Fitting an antibody Fv to a DUF4357 domain-containing protein from Paenibacillus

This site asks a binder to handle two kinds of chemistry at once. Its strands and loops present aromatic rings, a leucine and a proline, which invite close nonpolar packing. Among them lie amides and charges of both signs, which need suitable partners if they are to give up water. The structures and binding effects described here all come from computation, and none has been measured.

Target sequence: MYRLYDPKTNGFALAEFNPNASTKHMHITIKPGSQLAANEVKSGFIANQRSVLLKEGKIVLRNNFYVVLNDVSFSSSGSAAMIMGRHPGSGADRWEHIQTGKSLRMISDEQGMQFEDEEAEIEG

Starting Fv: VH: QVQLQESGAELMKPGASVKLSCKTSGYTLAKYSMEWLKQRPGHGLEWVGEIWPKYDVEKYNEKFKGRATFTADTSSNMAYMQLSSLTTEDSAIYYCARGFRFFRDRENYWGQGTSVTVSS VL: DIVMTQSPSSLSVSAGEKVTLSCKSSQSLQFNAEFQAFLAWYQQKPGQAPKLLIYGASNRASGVPDRFTGSGSGTDFTLTISSVQAEDLAVYYCQNRYGDQKTFGAGTKLELK

Backbone model:
Amino acid sequence: MYRLYDPKTNGFALAEFNPNASTKHMHITIKPGSQLAANEVKSGFIANQRSVLLKEGKIVLRNNFYVVLNDVSFSSSGSAAMIMGRHPGSGADRWEHIQTGKSLRMISDEQGMQFEDEEAEIEG
Amino acid sequence: QVQLQESGAELMKPGASVKLSCKTSGYTLAKYSMEWLKQRPGHGLEWVGEIWPKYDVEKYNEKFKGRATFTADTSSNMAYMQLSSLTTEDSAIYYCARGFRFFRDRENYWGQGTSVTVSS
Amino acid sequence: DIVMTQSPSSLSVSAGEKVTLSCKSSQSLQFNAEFQAFLAWYQQKPGQAPKLLIYGASNRASGVPDRFTGSGSGTDFTLTISSVQAEDLAVYYCQNRYGDQKTFGAGTKLELK
């Protein structure tokens, strides 16, 4: 189990890391109860994914956050972008293992895994 | 061992500015937030605000916004709070405290406090 | 801003008694049941800096005796001391840690008779 907290937006999430996922873009599953930033964005990725998830009933706007209602999966950078409401730099550096405090990058390097994230293109 | 060592007592005049320091050791200052707190006799604890050095984020209590400024020098393990336009209501003990991380940190570390006295 | 209301403002009890301190927030500090509430409890003994007792509403900090129990969710929180000891003479503060403003309650002063 991993966590991400963004002090700028107070976005906060718990997620599972699935290194054996069949697609490279679905390694991070954000768990219900996570709160995604709801700030205005210029990023096409964030705006489009918010719209899709709202229509699917997987998130709801509550208390100035998009609250996750069902499992949603992204790359490490895509998931971080949704939580933070902006481009994260590298999602692998932002996700932290809840028991050890190690970043997802550190754990992946220690295990010899190379699960490449496609960084979300975030305009603005 | 984590330690936060605050600067010494300050005697100030109304209208002046004061800069308080918090020297940290035993951890990486950049990895945690630093919080500043005020305590006047009879008024309990009051959160002044916090700085997140890694993310260049500062959050201020609205009562202090525009008068309080937080800085951090992670190379010297120093955090600072500057408070301007002092009044007698700013007479208090000011603490620095390391913020804690959700799910991980079972500990919270405080400095010993700095007494600020503002007298006319 | 989230207002934190503590009650009682003070109480005086004998050693060995059970005490319950109340803390109420003007807004929920917990938006669902899976996540812990963003609430902390602190103990401040005379002449000392505050010390963390409870984080996440119900988790004891390191070195905190088992007689201290935090509970509650949403807007209503309690700190229970199952058998008060002489060293528990202090002021107890709750703190909101939700959002941008980490406001404190006014405190509850615990005195021993």

HC and LC denote the binder's heavy and light chains, each numbered sequentially rather than by an antibody scheme. Residues without a chain label belong to the target. At the start, HC CDR-H2 gathers around Pro7, HC CDR-H3 reaches Arg3 and Glu96, and LC CDR-L1 lies over Phe12, Leu14 and the stretch from Gly33 to Gln35. Each step is compared with the parent sequence, the best design up to that point.

The first step, HC K59E, greatly reduces predicted binding. HC Lys59, in CDR-H2, packs against Pro7 and hydrogen-bonds to both the Pro7 backbone and Asn10. The variant has no reliable modelled placement, so its contacts are unknown. Glutamate is shorter and cannot donate a hydrogen bond to a backbone carbonyl, which probably explains the loss. The lysine stays.

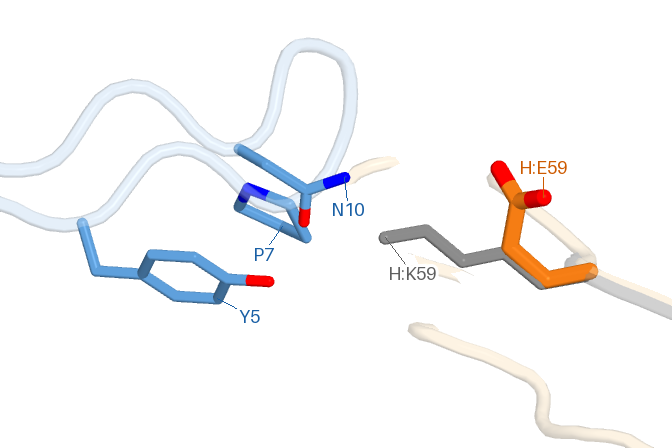
HC K59E beside Tyr5, Pro7 and Asn10, with the old side chain gray, the new one orange and target residues blue. These views use one predicted model apiece and draw its polar contacts as dashes; the text goes by what most predictions agree on, which may be fewer bonds.

With HC K59S + LC N32R + LC E34Y, the Fv is predicted to bind much more weakly. In the parent's CDR-L1, LC Asn32 only grazes Pro32 and Gly33, and LC Glu34 has no consistent partner. No dependable complex emerges, and the blame cannot be divided, although serine is probably too short to make the bonds of HC Lys59. All three replacements are dropped.

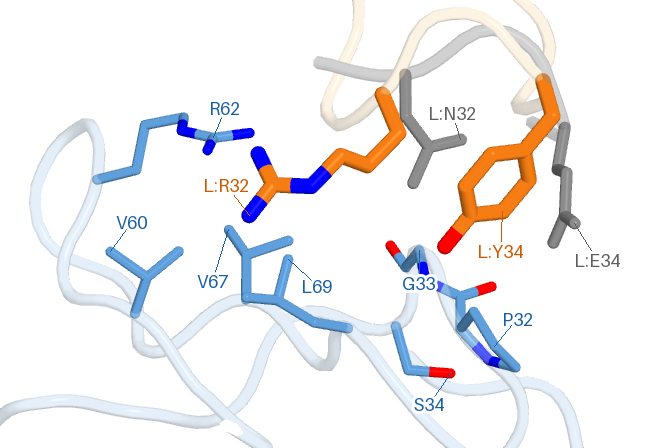
LC N32R + LC E34Y near Pro32, Gly33 and Ser34.

Next comes LC N32P, and predicted binding is improved. Where asparagine merely brushed the surface, proline packs against Phe12 and Gly33, while HC Phe103 gains packing on Arg3. A compact nonpolar ring suits an aromatic face and a glycine with no side chain in the way. Proline may also steady the loop by restricting its backbone. This variant becomes the parent sequence.

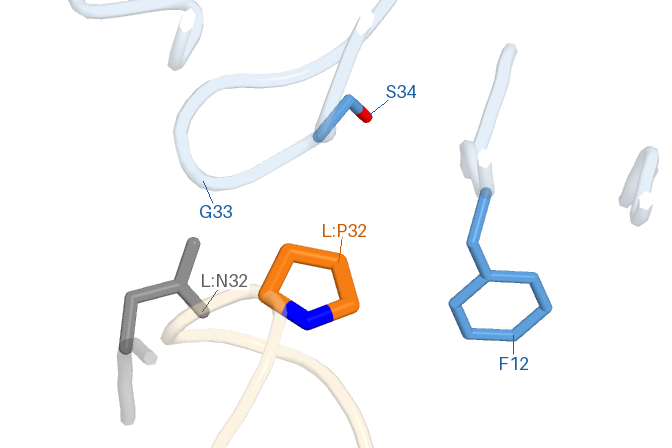
LC N32P with Phe12, Gly33 and Ser34.

HC V57I + LC D100E brings a large reduction in predicted binding. HC Val57 rests on Pro7 and Lys8, and LC Asp100, in CDR-L3, hydrogen-bonds to Asn10. Each replacement adds just one carbon, yet the variant cannot be placed with confidence. One or both positions may have little room to spare, and neither change is kept.

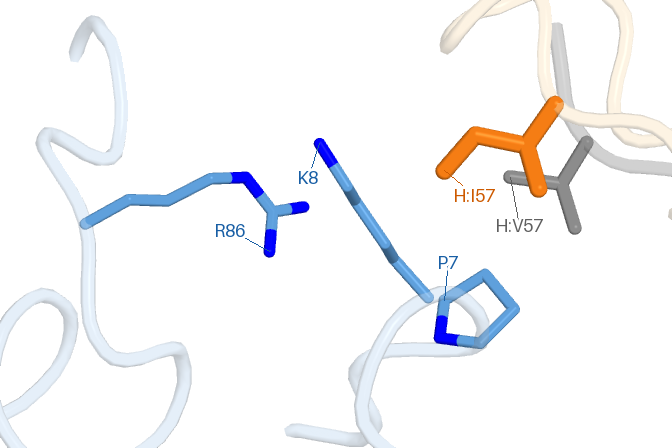
HC V57I near Pro7, Lys8 and Arg86.

After LC P32K, predicted binding is sharply reduced. The proline's packing on Phe12 and Gly33 is exchanged for an uncertain binding mode. A long, flexible, charged side chain is plausibly a poor match for this shallow nonpolar spot, a reading that also fits the arginine tried earlier. The parent keeps its proline.

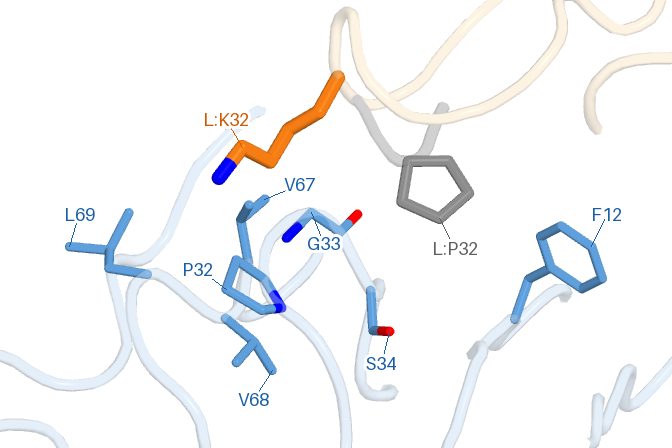
LC P32K near Phe12, Pro32, Gly33 and Ser34.

HC R104Q + LC Y98K leaves predicted binding essentially unchanged. HC Arg104, in CDR-H3, contacted Gln99, Thr100 and Gly101 in the starting design but has no stable partner in the current parent, and glutamine only skims Arg3 and Ile98. In CDR-L3, LC Lys98 gives up the tyrosine's hydrogen bond to Gln35. Elsewhere, LC Phe31 gains packing on Phe12 and HC Phe103 loses it on Arg3. These shifts may cancel, and the pair is not adopted.

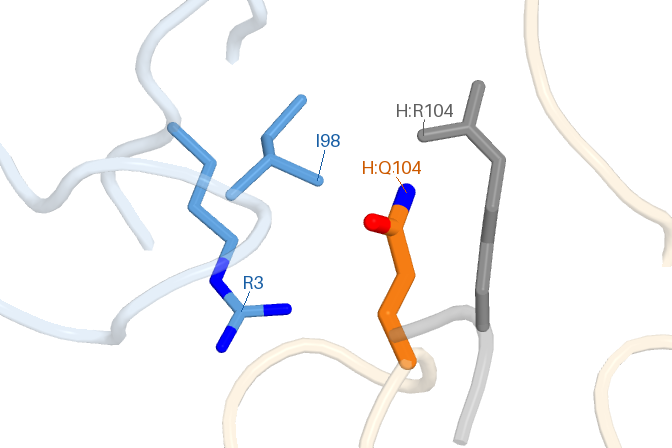
HC R104Q beside Arg3 and Ile98.

The variant HC W52V + HC K59M is predicted to bind far more weakly. In the parent, HC Trp52 covers Tyr5 and Pro7, and HC Lys59 hydrogen-bonds to Tyr5, Asn10 and the Pro7 backbone. The variant yields no trustworthy arrangement. Valine lacks the broad indole surface and methionine lacks the amino group, so either loss could matter. Both original residues remain.

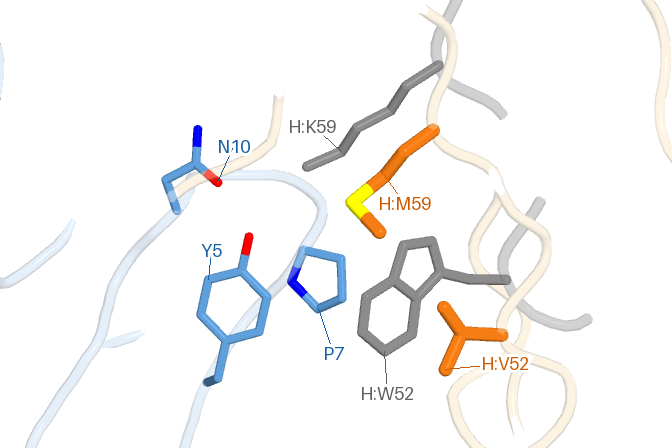
HC W52V + HC K59M around Tyr5, Pro7 and Asn10.

With HC R104S + LC A33V, predicted binding is improved. Serine replaces the unengaged arginine and makes only glancing contact with Arg3. In CDR-L1, valine packs on Gly33 where alanine had no lasting contact, and LC Phe31 picks up Phe12. The branched side chain may fill a gap, and removing a positive charge near Arg3 may help, but this step cannot separate the two. Both enter the parent sequence.

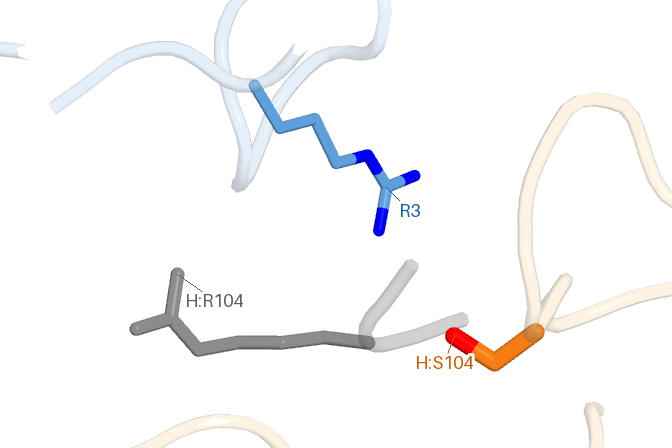
HC R104S next to Arg3.

LC R97K makes no appreciable difference to predicted binding. Neither side chain at this CDR-L3 position holds a contact with the target, and the charge is conserved. Neighboring LC Tyr98 gains packing on Tyr5 without evident benefit, so the arginine is retained.

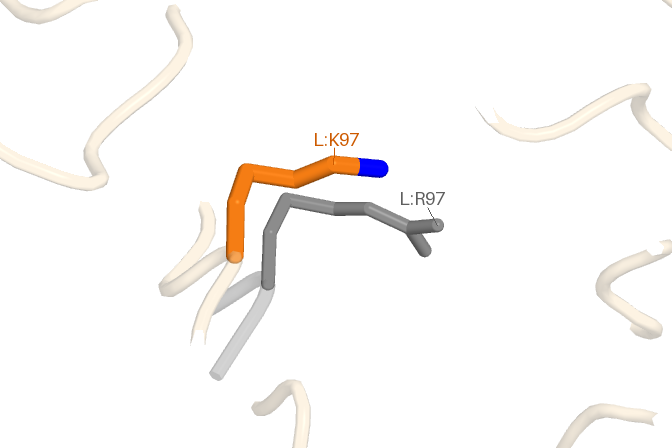
LC R97K, with no target residue close enough to draw.

Predicted binding is also about the same after HC N108G. This CDR-H3 position does not engage the target as asparagine or as glycine, which probably explains why the side chain can be removed. The parent sequence stands.

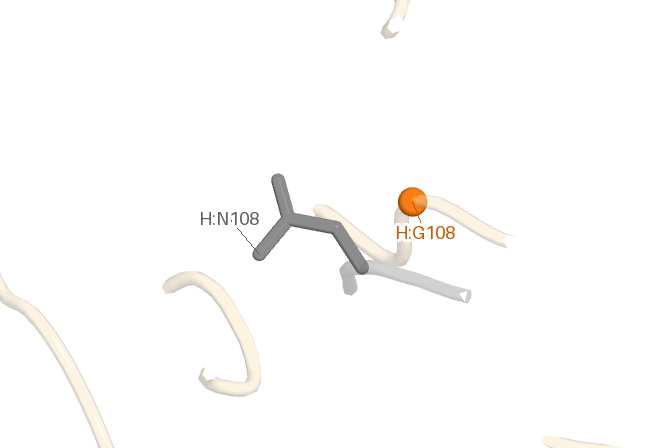
HC N108G, with no target residue near enough to show.

For HC Y55F + HC R101D + LC Y98I, predicted binding is reduced. HC Phe55, in CDR-H2, still packs on Pro7 and Arg94 but lacks the hydroxyl that bonded to Arg94. In CDR-H3, HC Arg101 formed a salt bridge with Glu96. Aspartate pairs with Arg3 instead, but brings its negative charge close to Glu96. LC Ile98 loses the tyrosine's packing on Asn10 and its hydrogen bonds to Gln35 and the Asn10 backbone. The new salt bridge and added packing of HC Phe103 on Ile98 apparently fail to cover these costs, and the set is discarded.

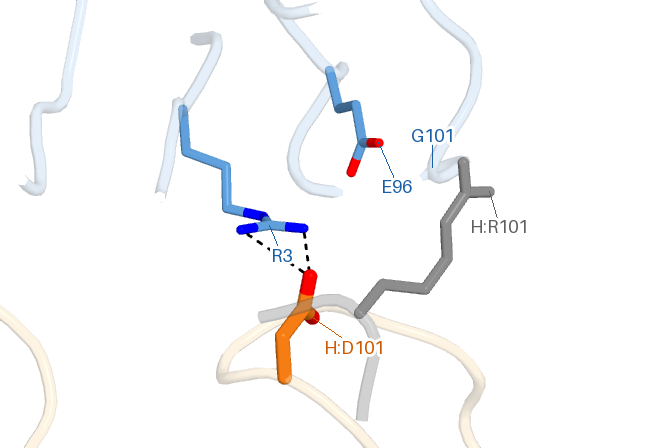
HC R101D with Arg3, Glu96 and Gly101.

HC Y55E + HC E107Q + LC F31P gives an Fv predicted to bind more tightly. HC Glu55 keeps the packing on Pro7 but loses the tyrosine's contacts with Arg94. HC position 107, in CDR-H3, has no steady partner before or after. LC Pro31 stays on Phe12 and releases Gln35, which LC Pro32 takes up. LC Val33 now packs on Phe12 and forms a backbone-to-backbone hydrogen bond with Gly33. The adjacent prolines may shape CDR-L1 for a closer fit, though this step alone credits no single replacement. All three are carried forward.

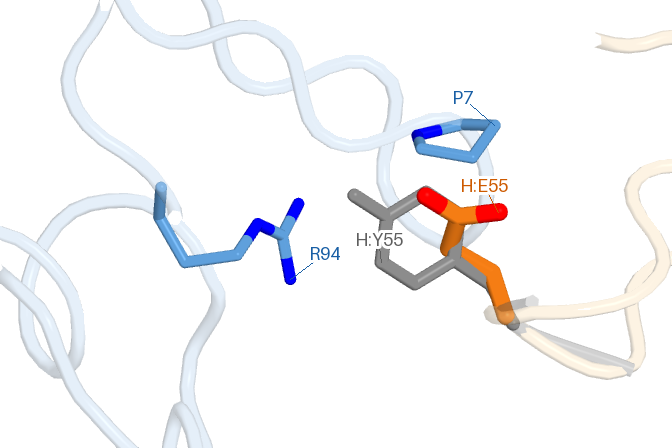
HC Y55E beside Pro7 and Arg94.

HC S104N + LC F35Y leaves predicted binding about where it was. HC Ser104 lightly touches Thr100 and Gly101 in this parent, whereas asparagine hydrogen-bonds to Arg3. LC Tyr35, in CDR-L1, also bonds to Arg3 while preserving the phenylalanine's packing on Phe12 and Leu14. New hydrogen bonds often just replace ones made with water, which may be the case here. The parent is left as it is.

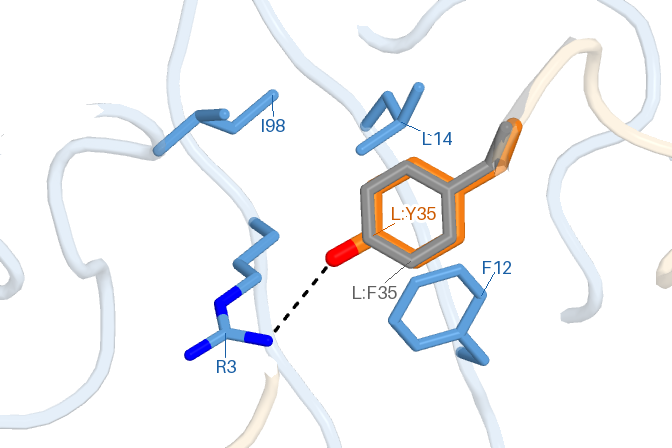
LC F35Y among Arg3, Phe12, Leu14 and Ile98.

The reversal HC E55Y greatly reduces predicted binding. Tyrosine packs on both Pro7 and Arg94, while glutamate packs only on Pro7, so the contacts do not explain the result. Glutamate may benefit from longer-range attraction to Arg94, although no salt bridge is modelled. This single replacement shows that HC Glu55 matters in the present background, and it stays.

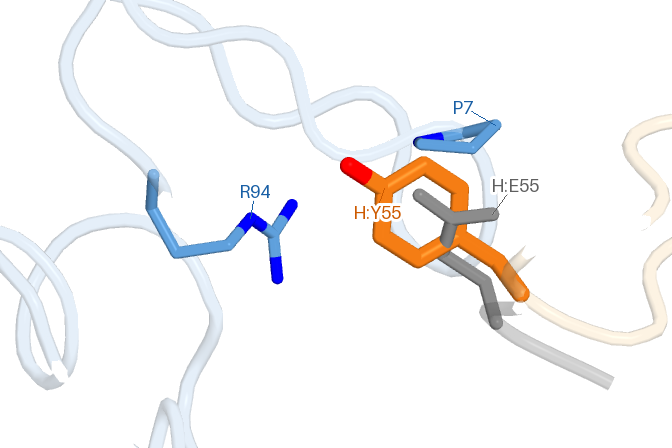
HC E55Y beside Pro7 and Arg94.

With HC V57Y, the Fv is predicted to bind much more weakly. Valine fits against Pro7 and Lys8, but the tyrosine variant finds no convincing placement. Crowding is a likely cause and would also fit the earlier result with isoleucine, although that came with a second replacement. Valine is kept.

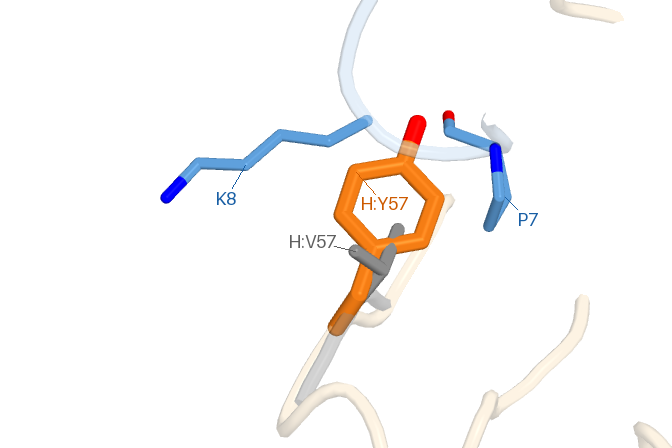
HC V57Y near Pro7 and Lys8.

The best design carries HC Y55E + HC R104S + HC E107Q + LC F31P + LC N32P + LC A33V. Its interface is modelled with confidence, and it is predicted to bind far more tightly than the starting Fv.

Final Fv: VH: QVQLQESGAELMKPGASVKLSCKTSGYTLAKYSMEWLKQRPGHGLEWVGEIWPKEDVEKYNEKFKGRATFTADTSSNMAYMQLSSLTTEDSAIYYCARGFRFFSDRQNYWGQGTSVTVSS VL: DIVMTQSPSSLSVSAGEKVTLSCKSSQSLQPPVEFQAFLAWYQQKPGQAPKLLIYGASNRASGVPDRFTGSGSGTDFTLTISSVQAEDLAVYYCQNRYGDQKTFGAGTKLELK

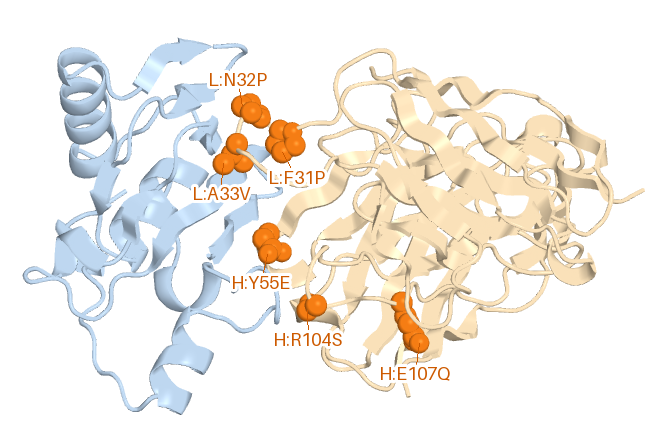
The final complex, with the target pale blue, the binder pale orange and side chains that differ from the start as orange spheres.

The predictions favor a binder that grips two patches on this target. Around Tyr5, Pro7 and Asn10, they favor a long hydrogen-bond donor, lysine, at HC 59, a small branched residue at HC 57, and glutamate over tyrosine at HC 55. The broad ring of HC Trp52 and the short acid of LC Asp100 also seem worth keeping, though neither was replaced alone.

Over Phe12, Leu14 and Gly33, they favor compact nonpolar residues, LC Pro31, LC Pro32 and LC Val33, supported by the rings of LC Phe35 and LC Phe38. LC Tyr98 links Tyr5, Asn10 and Gln35, though a variant without it held level. At the edge, HC Phe103 packs on Arg3 and Ile98, and HC Arg101 pairs with Glu96.

The changes to avoid, by these predictions, are removing the amino group at HC 59, adding bulk at HC 57 and placing a long positive side chain at LC 32. Extra hydrogen bonds to Arg3 bring no clear predicted gain, nor do the replacements tried at the noncontacting positions LC 97 and HC 108.